The binder covered a patch on an Escherichia coli alpha/beta fold hydrolase made up of an exposed strand, the hydrophobic face of an adjacent helix and nearby loops. The binder was a 126-residue nanobody. All structures and effects described here came from computational prediction, and none was measured.

Target sequence: MRNNIENIDMKTQNKLSFSENGPYNNKHGFPPMFFLYNTTLGENFFERQISFFSYRYRTFSVSISNDTCGDTTCSHTENDLKHHGNRIIALADSMNIKKFIICCVSENSNIALNTGAIYHDRVCGIILIGASFLDKKKINIVNPQPIKTITQPVLLLYGEHENGSITYPSEKINSKIKHPRVVMIPDGDKPVNRKQYSFTNNVIQYWLNDYFC

Starting binder: EVQLVESGGGLVQPGGSLRLSCAASGFSFFSFYWIHWVRRAPGKGEELVARIAPYNGATYYADSVKGRFTISADISKNTAYLQMNSLRVEDTAVYYCARSPFIYDGGIPPGYYDHWGQGTLVTVSS

Structure prediction before any mutation:
């Protein structure tokens, strides 16, 4: 196991705190997985995913700013989204990582989606946990190229009970996401990555097998 | 190719029991689908009675049947069951086995149920 939480000069806006795990089977060739957390979620928020996926995958738990969007109406400024994306890419560059997958909860989904749109050759897949922004005009994609859509595979996970009752998937998938897979986790309640971690891990693994062999 | 075949319906007195079966073919229960029992009584719309995700055993029951009905699945036989106890006249309906995915590639499919069985009639009367 490699913990690489460095004593980073916190005045530099280009460095993120992180920890690294795996792959513990010593096989390489899969894209690394970046799990984005903030101070509200805490550094152990994705511990069940890190523990499960670090056997086969190089995994990172990556601290981002405490900028949570609890519902689909929350947005970041254009400069905030570019700033977060550039910092994630700078981390990947420092580790010589060319392609990686981003996983986050729905509060941070605009960061993941905009990083994927801007850096489409670097972010090869996106996993979003939580239902709060699907099929809404919430995506503010800041992209200097004419590409206005997310063409990478996107996995969208949410629990049946996240809105207080059994919810059938009735909302449209955001049209800017071109290859969505939506998973409604049976009997799931947020945060499903912790409360239904075994099922969540299995459907993530199923998606990884389908798109990333 | 996907087929759902119900059996076990019939006439029963109030307070009696029946066990419905739904034999599935063309897909495996070791996959990411709900199996539902849905009933339709004369003059009423569809009522979801119970459902199971055979992959992980998660279940749901309508309030009207909680404590009286039990849904189960046998993955090795690719079959779901609805055990109906303490039957009431109000339970009289055609009972359908239906399937829906909980993984949706390319977005949410049209219609919630993608396959239906033929239905089996349950009549509860004195």
């Amino acid at each position: 196991m490699r913990n690489n939480i460095e004593n980073i000069d916190m005045k530099t806006q280009n460095k993120l705190s992180f920890s690294e795990n795996g792959p513990y089977n010593n096989k390489h060739g899969f894209p690394p997985m970046f799990f984005l957390y903030n101070t509200t979620l805490g550094e152990n928020f994705f511990e069940r995913q890190i523990s499960f996926f670090s056997y086969r995958y190089r995994t990172f738990s990556v601290s981002i700013s405490n900028d949570t969007c609890g519902d689909t109406t929350c947005s970041h400024t254009e400069n905030d989204l570019k700033h977060h994306g550039n910092r994630i890419i700078a981390l990947a560059d420092s580790m010589n990582i060319k392609k990686f997958i981003i996983c986050c909860v729905s509060e941070n989904s605009n960061i993941a989606l905009n990083t994927g749109a801007i850096y489409h050759d670097r972010v090869c897949g996106i996993i979003l946990i939580g239902a709060s922004f699907l099929d809404k005009k919430k995506i503010n994609i800041v992209n200097p190229q004419p590409i206005k859509t997310i063409t990478q595979p996107v996995l969208l996970l949410y629990g049946e009970h996240e809105n207080g009752s059994i919810t059938y998937p009735s909302e449209k998938i955001n049209s800017k996401i071109k290859h969505p897979r939506v998973v409604m986790i049976p009997d799931g309640d947020k945060p499903v990555n912790r409360k239904q971690y075994s099922f969540t891990n299995n459907v993530i693994q199923y998606w990884l097998n389908d798109y990333f062999c | 190719e996907v087929q759902l075949v119900e059996s076990g319906g019939g006439l029963v007195q109030p307070g009696g029991s029946l066990r419905l079966s739904c034999a599935a073919s063309g897909f495996s229960f070791f996959s990411f689908y709900w199996i539902h029992w849905v009933r339709r009584a004369p003059g009423k719309g569809e009522e979801l009675v119970a459902r199971i995700a055979p992959y992980n055993g998660a279940t749901y029951y309508a309030d009207s049947v909680k404590g009286r009905f039990t849904i189960s699945a046998d993955i090795s036989k690719n079959t779901a069951y609805l055990q109906m106890n303490s039957l009431r006249v109000e339970d009289t309906a055609v009972y359908y086995c239906a399937r829906s995915p909980f993984i949706y590639d390319g977005g949410i499919p049209p219609g919630y149920y993608d396959h239906w069985g033929q239905g089996t009639l349950v009549t509860v009367s004195s």

Numbering is sequential along each chain, with no antibody scheme, and every residue cited from 160 upward is the target's.

At the start, the binder's CDR3 ran along the strand, with Phe102, Tyr104 and Gly106 making backbone hydrogen bonds to target Met184, Val182 and Pro180, respectively. Binder Phe32 lay against the helix and Trp34 against Pro186, while salt bridges joined Arg51 to Glu160 and Asp105 to Arg181. Each trial made several replacements in the best design so far, called the parent.

Trial 1 tested p.Tyr55Ala + p.Ile103Leu + p.Pro109Leu, and the verdict was a predicted gain. Ala55 gave up the tyrosine's hydrogen bond to target Asn202 but still touched Phe199. Leu103 kept Arg181 and Val183 while losing Tyr206, and position 109 had no lasting contact either way. Binder Tyr104 left Pro169, and Asn56 settled against Pro186, perhaps helped by its smaller neighbor. All three replacements were carried forward.

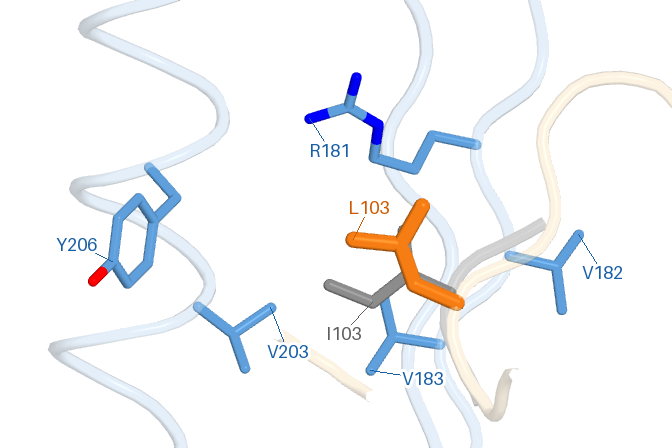
The p.Ile103Leu site, with the old side chain gray, the new one orange, and target residues including Arg181, Val183 and Tyr206 blue. Throughout, dashed lines are the polar contacts of just the one model drawn; a bond that most other predictions lack is treated as absent in the text.

In trial 2, p.Phe32Tyr + p.Tyr104Arg + p.Asp105Pro greatly weakened the predicted interaction. The variant could not be placed reliably, so any explanation rests on the parent's contacts. Proline removed the charge paired with target Arg181 and may have distorted the backbone along the strand, while Tyr32 added a hydroxyl to a ring that had faced hydrophobic helix residues.

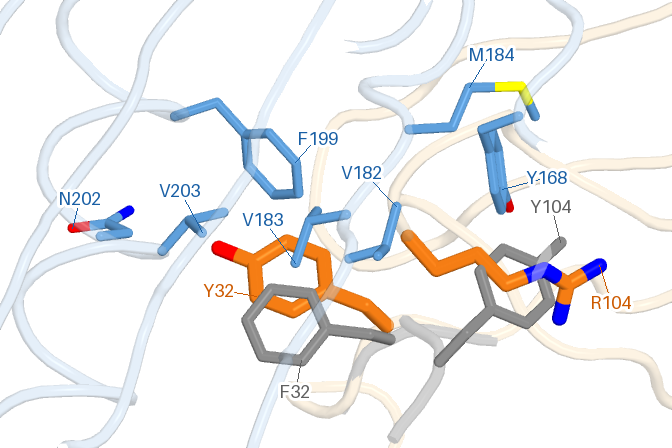
Replacements p.Tyr104Arg and p.Phe32Tyr, overlaid on the parent's pose, with target Tyr168, Val182 and Phe199.

For trial 3, carrying p.Ala53Tyr + p.Leu103Tyr + p.Tyr104Phe, modelled association was strongly disfavored relative to the parent. No dependable complex emerged. Binder Ala53 had sat against target Pro186, and Leu103 against Arg181 and Val183, so tyrosine may have been too bulky at either site.

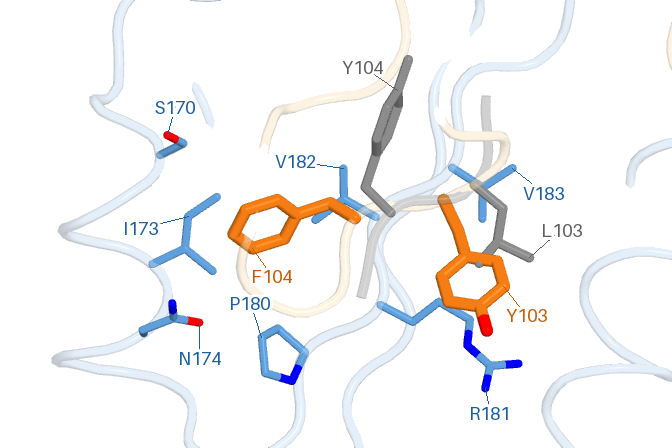
Replacements p.Tyr104Phe and p.Leu103Tyr, with target Arg181, Val182 and Val183.

According to the structural model, p.Phe30Asn + p.Ala55Tyr + p.Leu103Ile in trial 4 sharply decreased binding. The binder's placement became uncertain. Two replacements merely restored starting residues, and Phe30 had no stable contact with the target, so the contacts did not explain so large a loss.

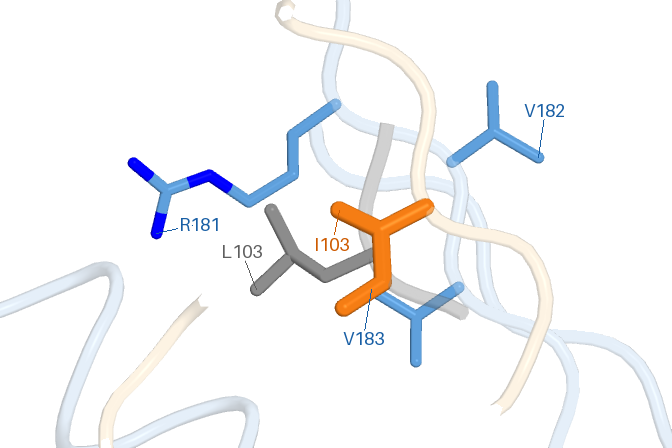
The p.Leu103Ile site, with target Arg181, Val182 and Val183.

From what the model said, p.Phe30Leu + p.Asn56Trp + p.Gly106Leu in trial 5 likely diminished binding severely. It found no convincing arrangement. In the parent, Asn56 lay against target Pro186 and Phe199 and hydrogen-bonded to the Pro186 backbone, a fit that tryptophan probably could not reproduce. Leucine may also have restricted the backbone where Gly106 had bonded to Pro180.

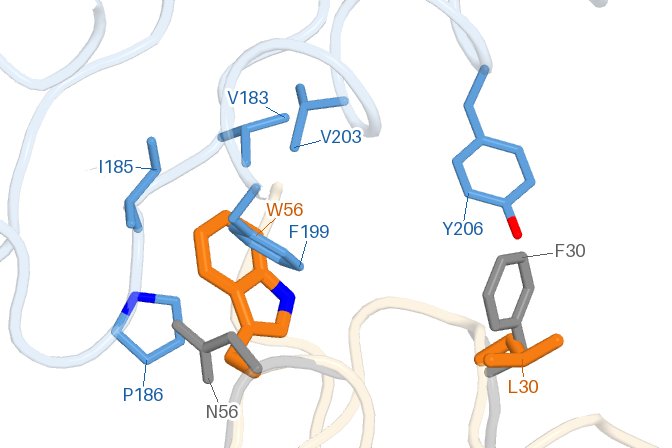
Replacements p.Asn56Trp and p.Phe30Leu on the parent's pose, with target Pro186, Phe199 and Tyr206.

Compared with the parent, the trial 6 binder carrying p.Phe102Ala + p.Leu103Trp + p.Asp105Tyr showed a large loss of predicted affinity. Its binding geometry was unresolved. Alanine removed the ring that had covered target Pro186 and Phe199, tyrosine removed the charge facing Arg181, and tryptophan added bulk over the strand. Any of these could have contributed.

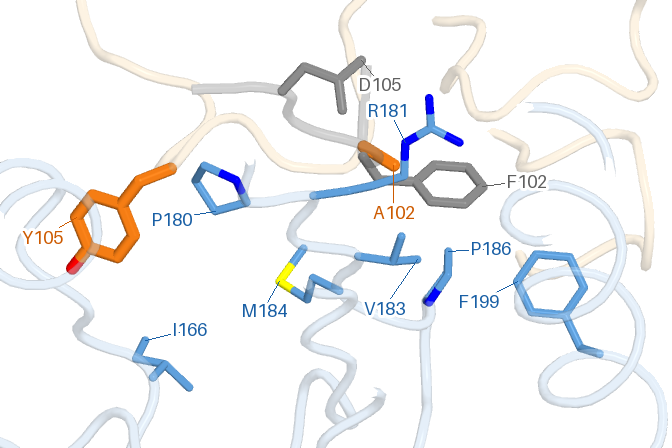
Replacements p.Asp105Tyr and p.Phe102Ala on the parent's pose, with target Arg181, Pro186 and Phe199.

Trial 7 tested p.Asn56Pro + p.Phe102Glu + p.Asp105Glu, and the verdict was a heavy predicted loss. No trustworthy pose resulted. Glu102 put a charge where a ring had met nonpolar Pro186 and Phe199, which was probably costly, and Pro56 could not donate the asparagine's hydrogen bond. Glu105 kept the negative charge but lengthened its reach.

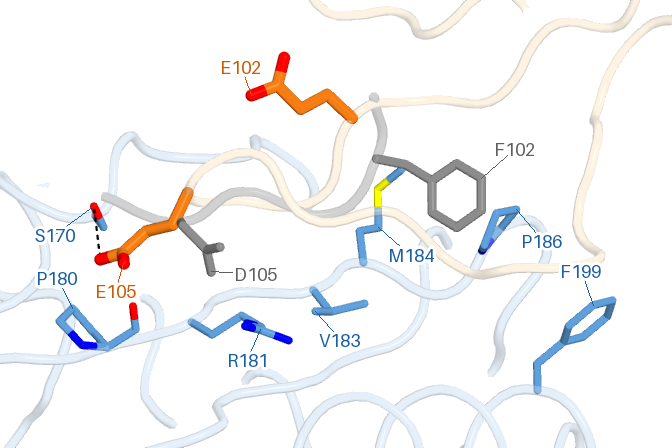
Replacements p.Phe102Glu and p.Asp105Glu, with target Arg181, Met184 and Phe199.

In trial 8, p.Phe30Trp + p.Tyr104Met + p.Gly107Ala greatly weakened the computed interaction, leaving the pose in doubt. Of these binder positions, only Tyr104 had held steadily to the target, at Val182. Methionine can make the same backbone bond, so ring packing or loop shape may have mattered.

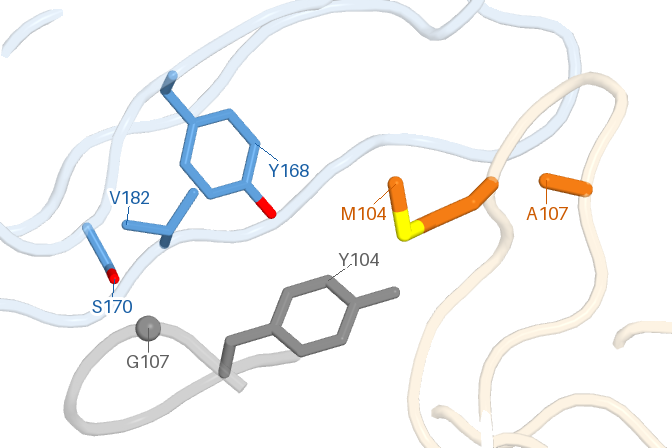
Replacements p.Tyr104Met and p.Gly107Ala on the parent's pose, with target Tyr168, Ser170 and Val182.

For trial 9, carrying p.Arg51Lys + p.Ala55Leu + p.Asp105Tyr, predicted association was far less favorable than the parent's. The model could not settle the binder in place. Both salt bridges were at stake, since tyrosine offered target Arg181 no charge and lysine may have reached Glu160 less well than arginine. Leu55 also added bulk near Phe199.

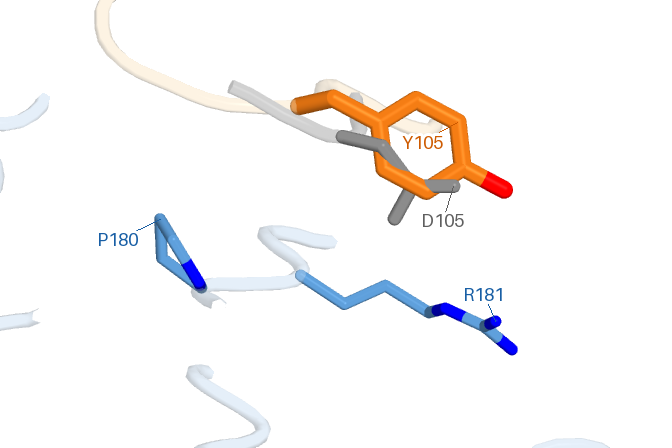
The p.Asp105Tyr site, with target Pro180 and Arg181.

According to the model, p.Trp34Met + p.Leu103Ile + p.Leu109Gly in trial 10 decreased binding. Met34 touched target Met184, where tryptophan had touched Pro186, and binder Asn56 also lost its packing against Pro186. Ile103 regained Tyr206, and Gly109 made no lasting contact. Thinner coverage of Pro186 was a plausible cause.

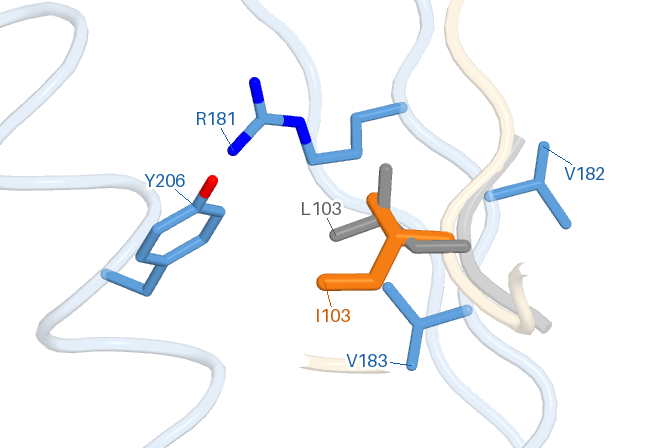
The p.Leu103Ile site, with target Arg181, Val183 and Tyr206.

The model suggested that p.Trp34Tyr + p.Ala55Tyr + p.Leu103Ile in trial 11 likely diminished binding by a wide margin. Yet Tyr34 kept target Pro186 and added a hydrogen bond to Glu160, Tyr55 recovered its bond to Asn202, and Ile103 reached Tyr206. Binder Asn56 again lost its packing against Pro186, which may have mattered more, though the contacts hardly accounted for the size of the drop.

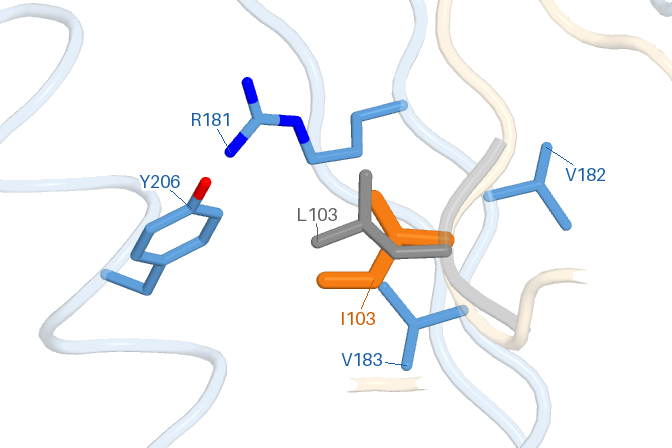
Replacement p.Leu103Ile, shown with target Arg181, Val182, Val183 and Tyr206.

Against the parent, the trial 12 binder carrying p.Asn56Leu + p.Phe102Leu + p.Gly107Asn showed a steep fall in expected affinity. No reliable structure was obtained. Leu56 was close to asparagine in size but lacked the amide that had bonded to target Pro186, and Leu102 may have covered Pro186 and Phe199 less well than a flat ring.

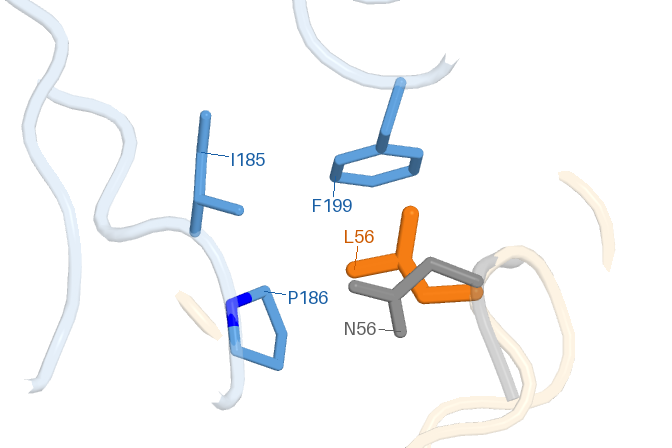
Replacement p.Asn56Leu on the parent's pose, with target Ile185, Pro186 and Phe199.

Trial 13 tested p.Phe102Leu + p.Tyr104Phe + p.Gly106Phe, and the verdict was a large computed loss, with no clear placement. All three binder positions had paired with the target strand. Although those bonds used backbone atoms, the new side chains may have disfavored the loop shape that aligned them.

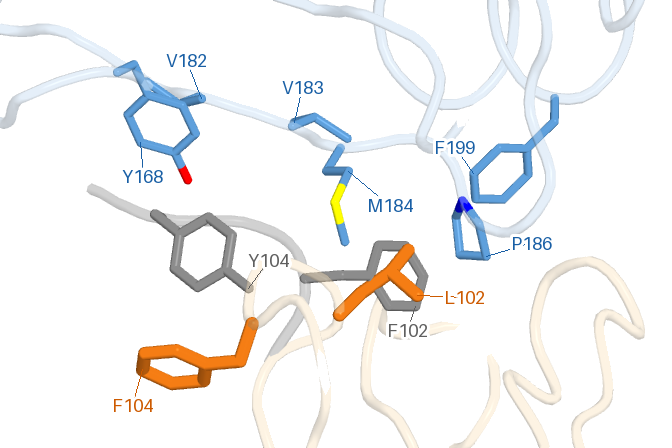
Replacements p.Phe102Leu and p.Tyr104Phe on the parent's pose, with target Val182, Met184 and Phe199.

In trial 14, p.Phe30Asn + p.Gly107Asn + p.Ile108Tyr strengthened the predicted interaction. Positions 30 and 107 had no stable target contact before or after, and Tyr108 only grazed target Tyr168, where the parent's isoleucine had made no lasting contact. The contacts therefore explained little, and an effect on loop conformation was possible. Asn30 and Asn107 had appeared in trials 4 and 12, respectively, suggesting that those losses depended on the accompanying replacements. This design became the parent.

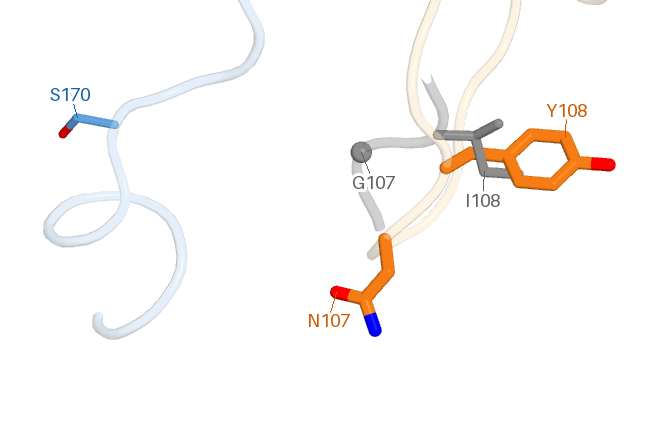
Replacements p.Ile108Tyr and p.Gly107Asn, with target Ser170.

For trial 15, carrying p.Phe32Ile + p.Trp34Tyr + p.Ala55Tyr, modelled association was heavily disfavored relative to the new parent. The complex was poorly defined. Phe32 had rested on target Phe199 and Tyr206, and Trp34 had spanned Glu160, Met184 and Pro186. Smaller side chains probably covered less of both patches, while Tyr55 restored bulk beside Asn56.

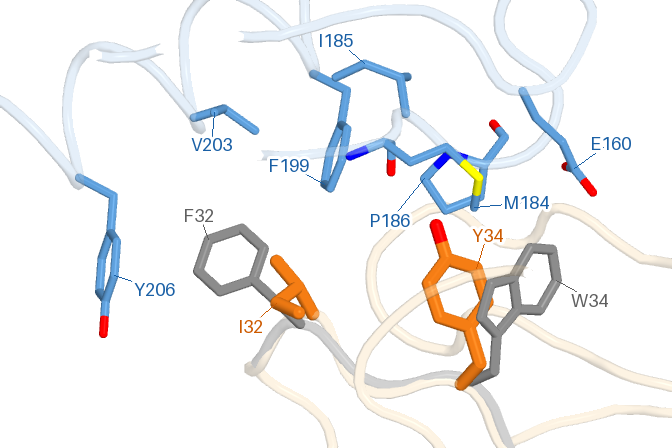
Replacements p.Phe32Ile and p.Trp34Tyr on the parent's pose, with target Glu160, Pro186, Phe199 and Tyr206.

According to the model, p.Trp34Phe + p.Ala55Phe + p.Tyr108Ile in trial 16 greatly decreased binding. The binder shifted on the target. Phe34 kept Met184 and Pro186 but lost Glu160, and Phe55 touched Asn202 as well as Phe199. Ile108 brushed Glu171 in place of Tyr168, and binder Leu109 also met Glu171. Asn56 lost its packing against Pro186, again suggesting that the fit there outweighed added contacts.

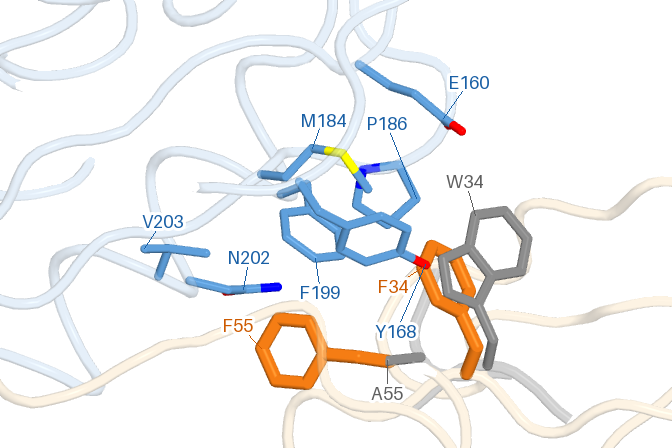
Replacements p.Trp34Phe and p.Ala55Phe, with target Met184, Pro186, Phe199 and Asn202.

From the prediction, p.Asn56Leu + p.Gly106Leu + p.Tyr108Phe in trial 17 likely diminished binding severely. No credible pose was found. Tyr108 had made only a glancing contact, so the likelier causes were the loss of the amide facing target Pro186 and of the flexible glycine facing Pro180.

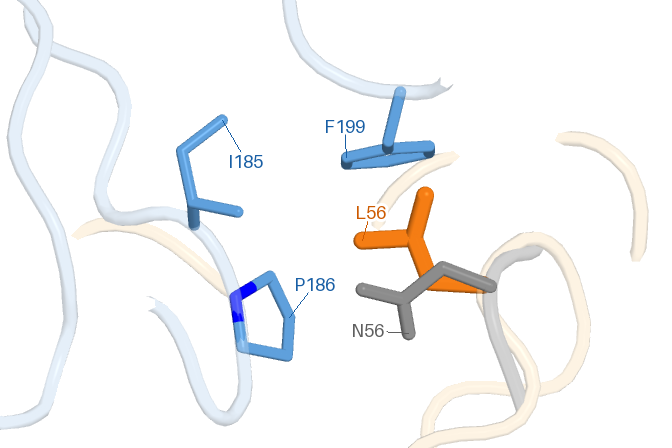
The p.Asn56Leu site, overlaid on the parent's pose, with target Ile185, Pro186 and Phe199.

Compared with the parent, the trial 18 binder carrying p.Phe32Gln + p.Asn56Val + p.Gly106Ala showed a large loss of predicted affinity. Its orientation was uncertain. Polar glutamine was probably a poor partner for target Phe199 and Tyr206, valine lacked the amide that had bonded to Pro186, and even a methyl group at 106 may have strained the loop.

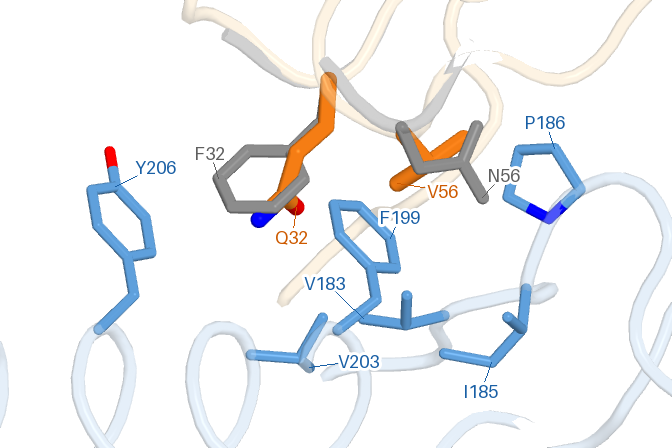
Replacements p.Asn56Val and p.Phe32Gln on the parent's pose, with target Pro186, Phe199 and Tyr206.

The best design was that of trial 14, predicted to bind far better than the start. It carried p.Phe30Asn + p.Tyr55Ala + p.Ile103Leu + p.Gly107Asn + p.Ile108Tyr + p.Pro109Leu.

Final binder: EVQLVESGGGLVQPGGSLRLSCAASGFSFNSFYWIHWVRRAPGKGEELVARIAPANGATYYADSVKGRFTISADISKNTAYLQMNSLRVEDTAVYYCARSPFLYDGNYLPGYYDHWGQGTLVTVSS

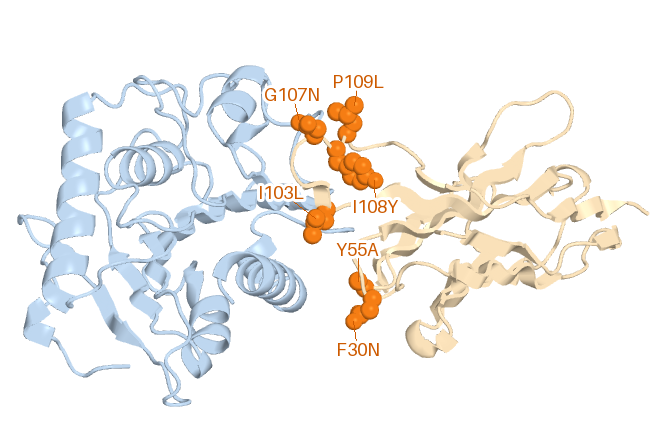
The whole final complex, with the target pale blue, the binder pale orange and side chains that differ from the start as orange spheres.

The predictions favored a binder that paired its CDR3 backbone with the target strand and enclosed Pro186 and Phe199. In CDR3, that meant an aromatic Phe102, an aliphatic Leu103 over Arg181 and Val183, Tyr104, an acidic Asp105 for Arg181, and glycine at 106. Elsewhere in the binder, they favored Phe32 against the helix, the broad ring of Trp34, Arg51 opposite Glu160, small alanines at 53 and 55, and the Asn56 amide at Pro186. Positions 30 and 107 to 109, with little direct contact, offered room for change.

The predictions disfavored combinations that enlarged 53, 55 or 106, removed the amide at 56 or the charge at 105, or replaced the aromatics at 32, 34, 102 or 104, even when new contacts appeared. No replacement was tested alone, so each of these preferences remains an inference from combinations.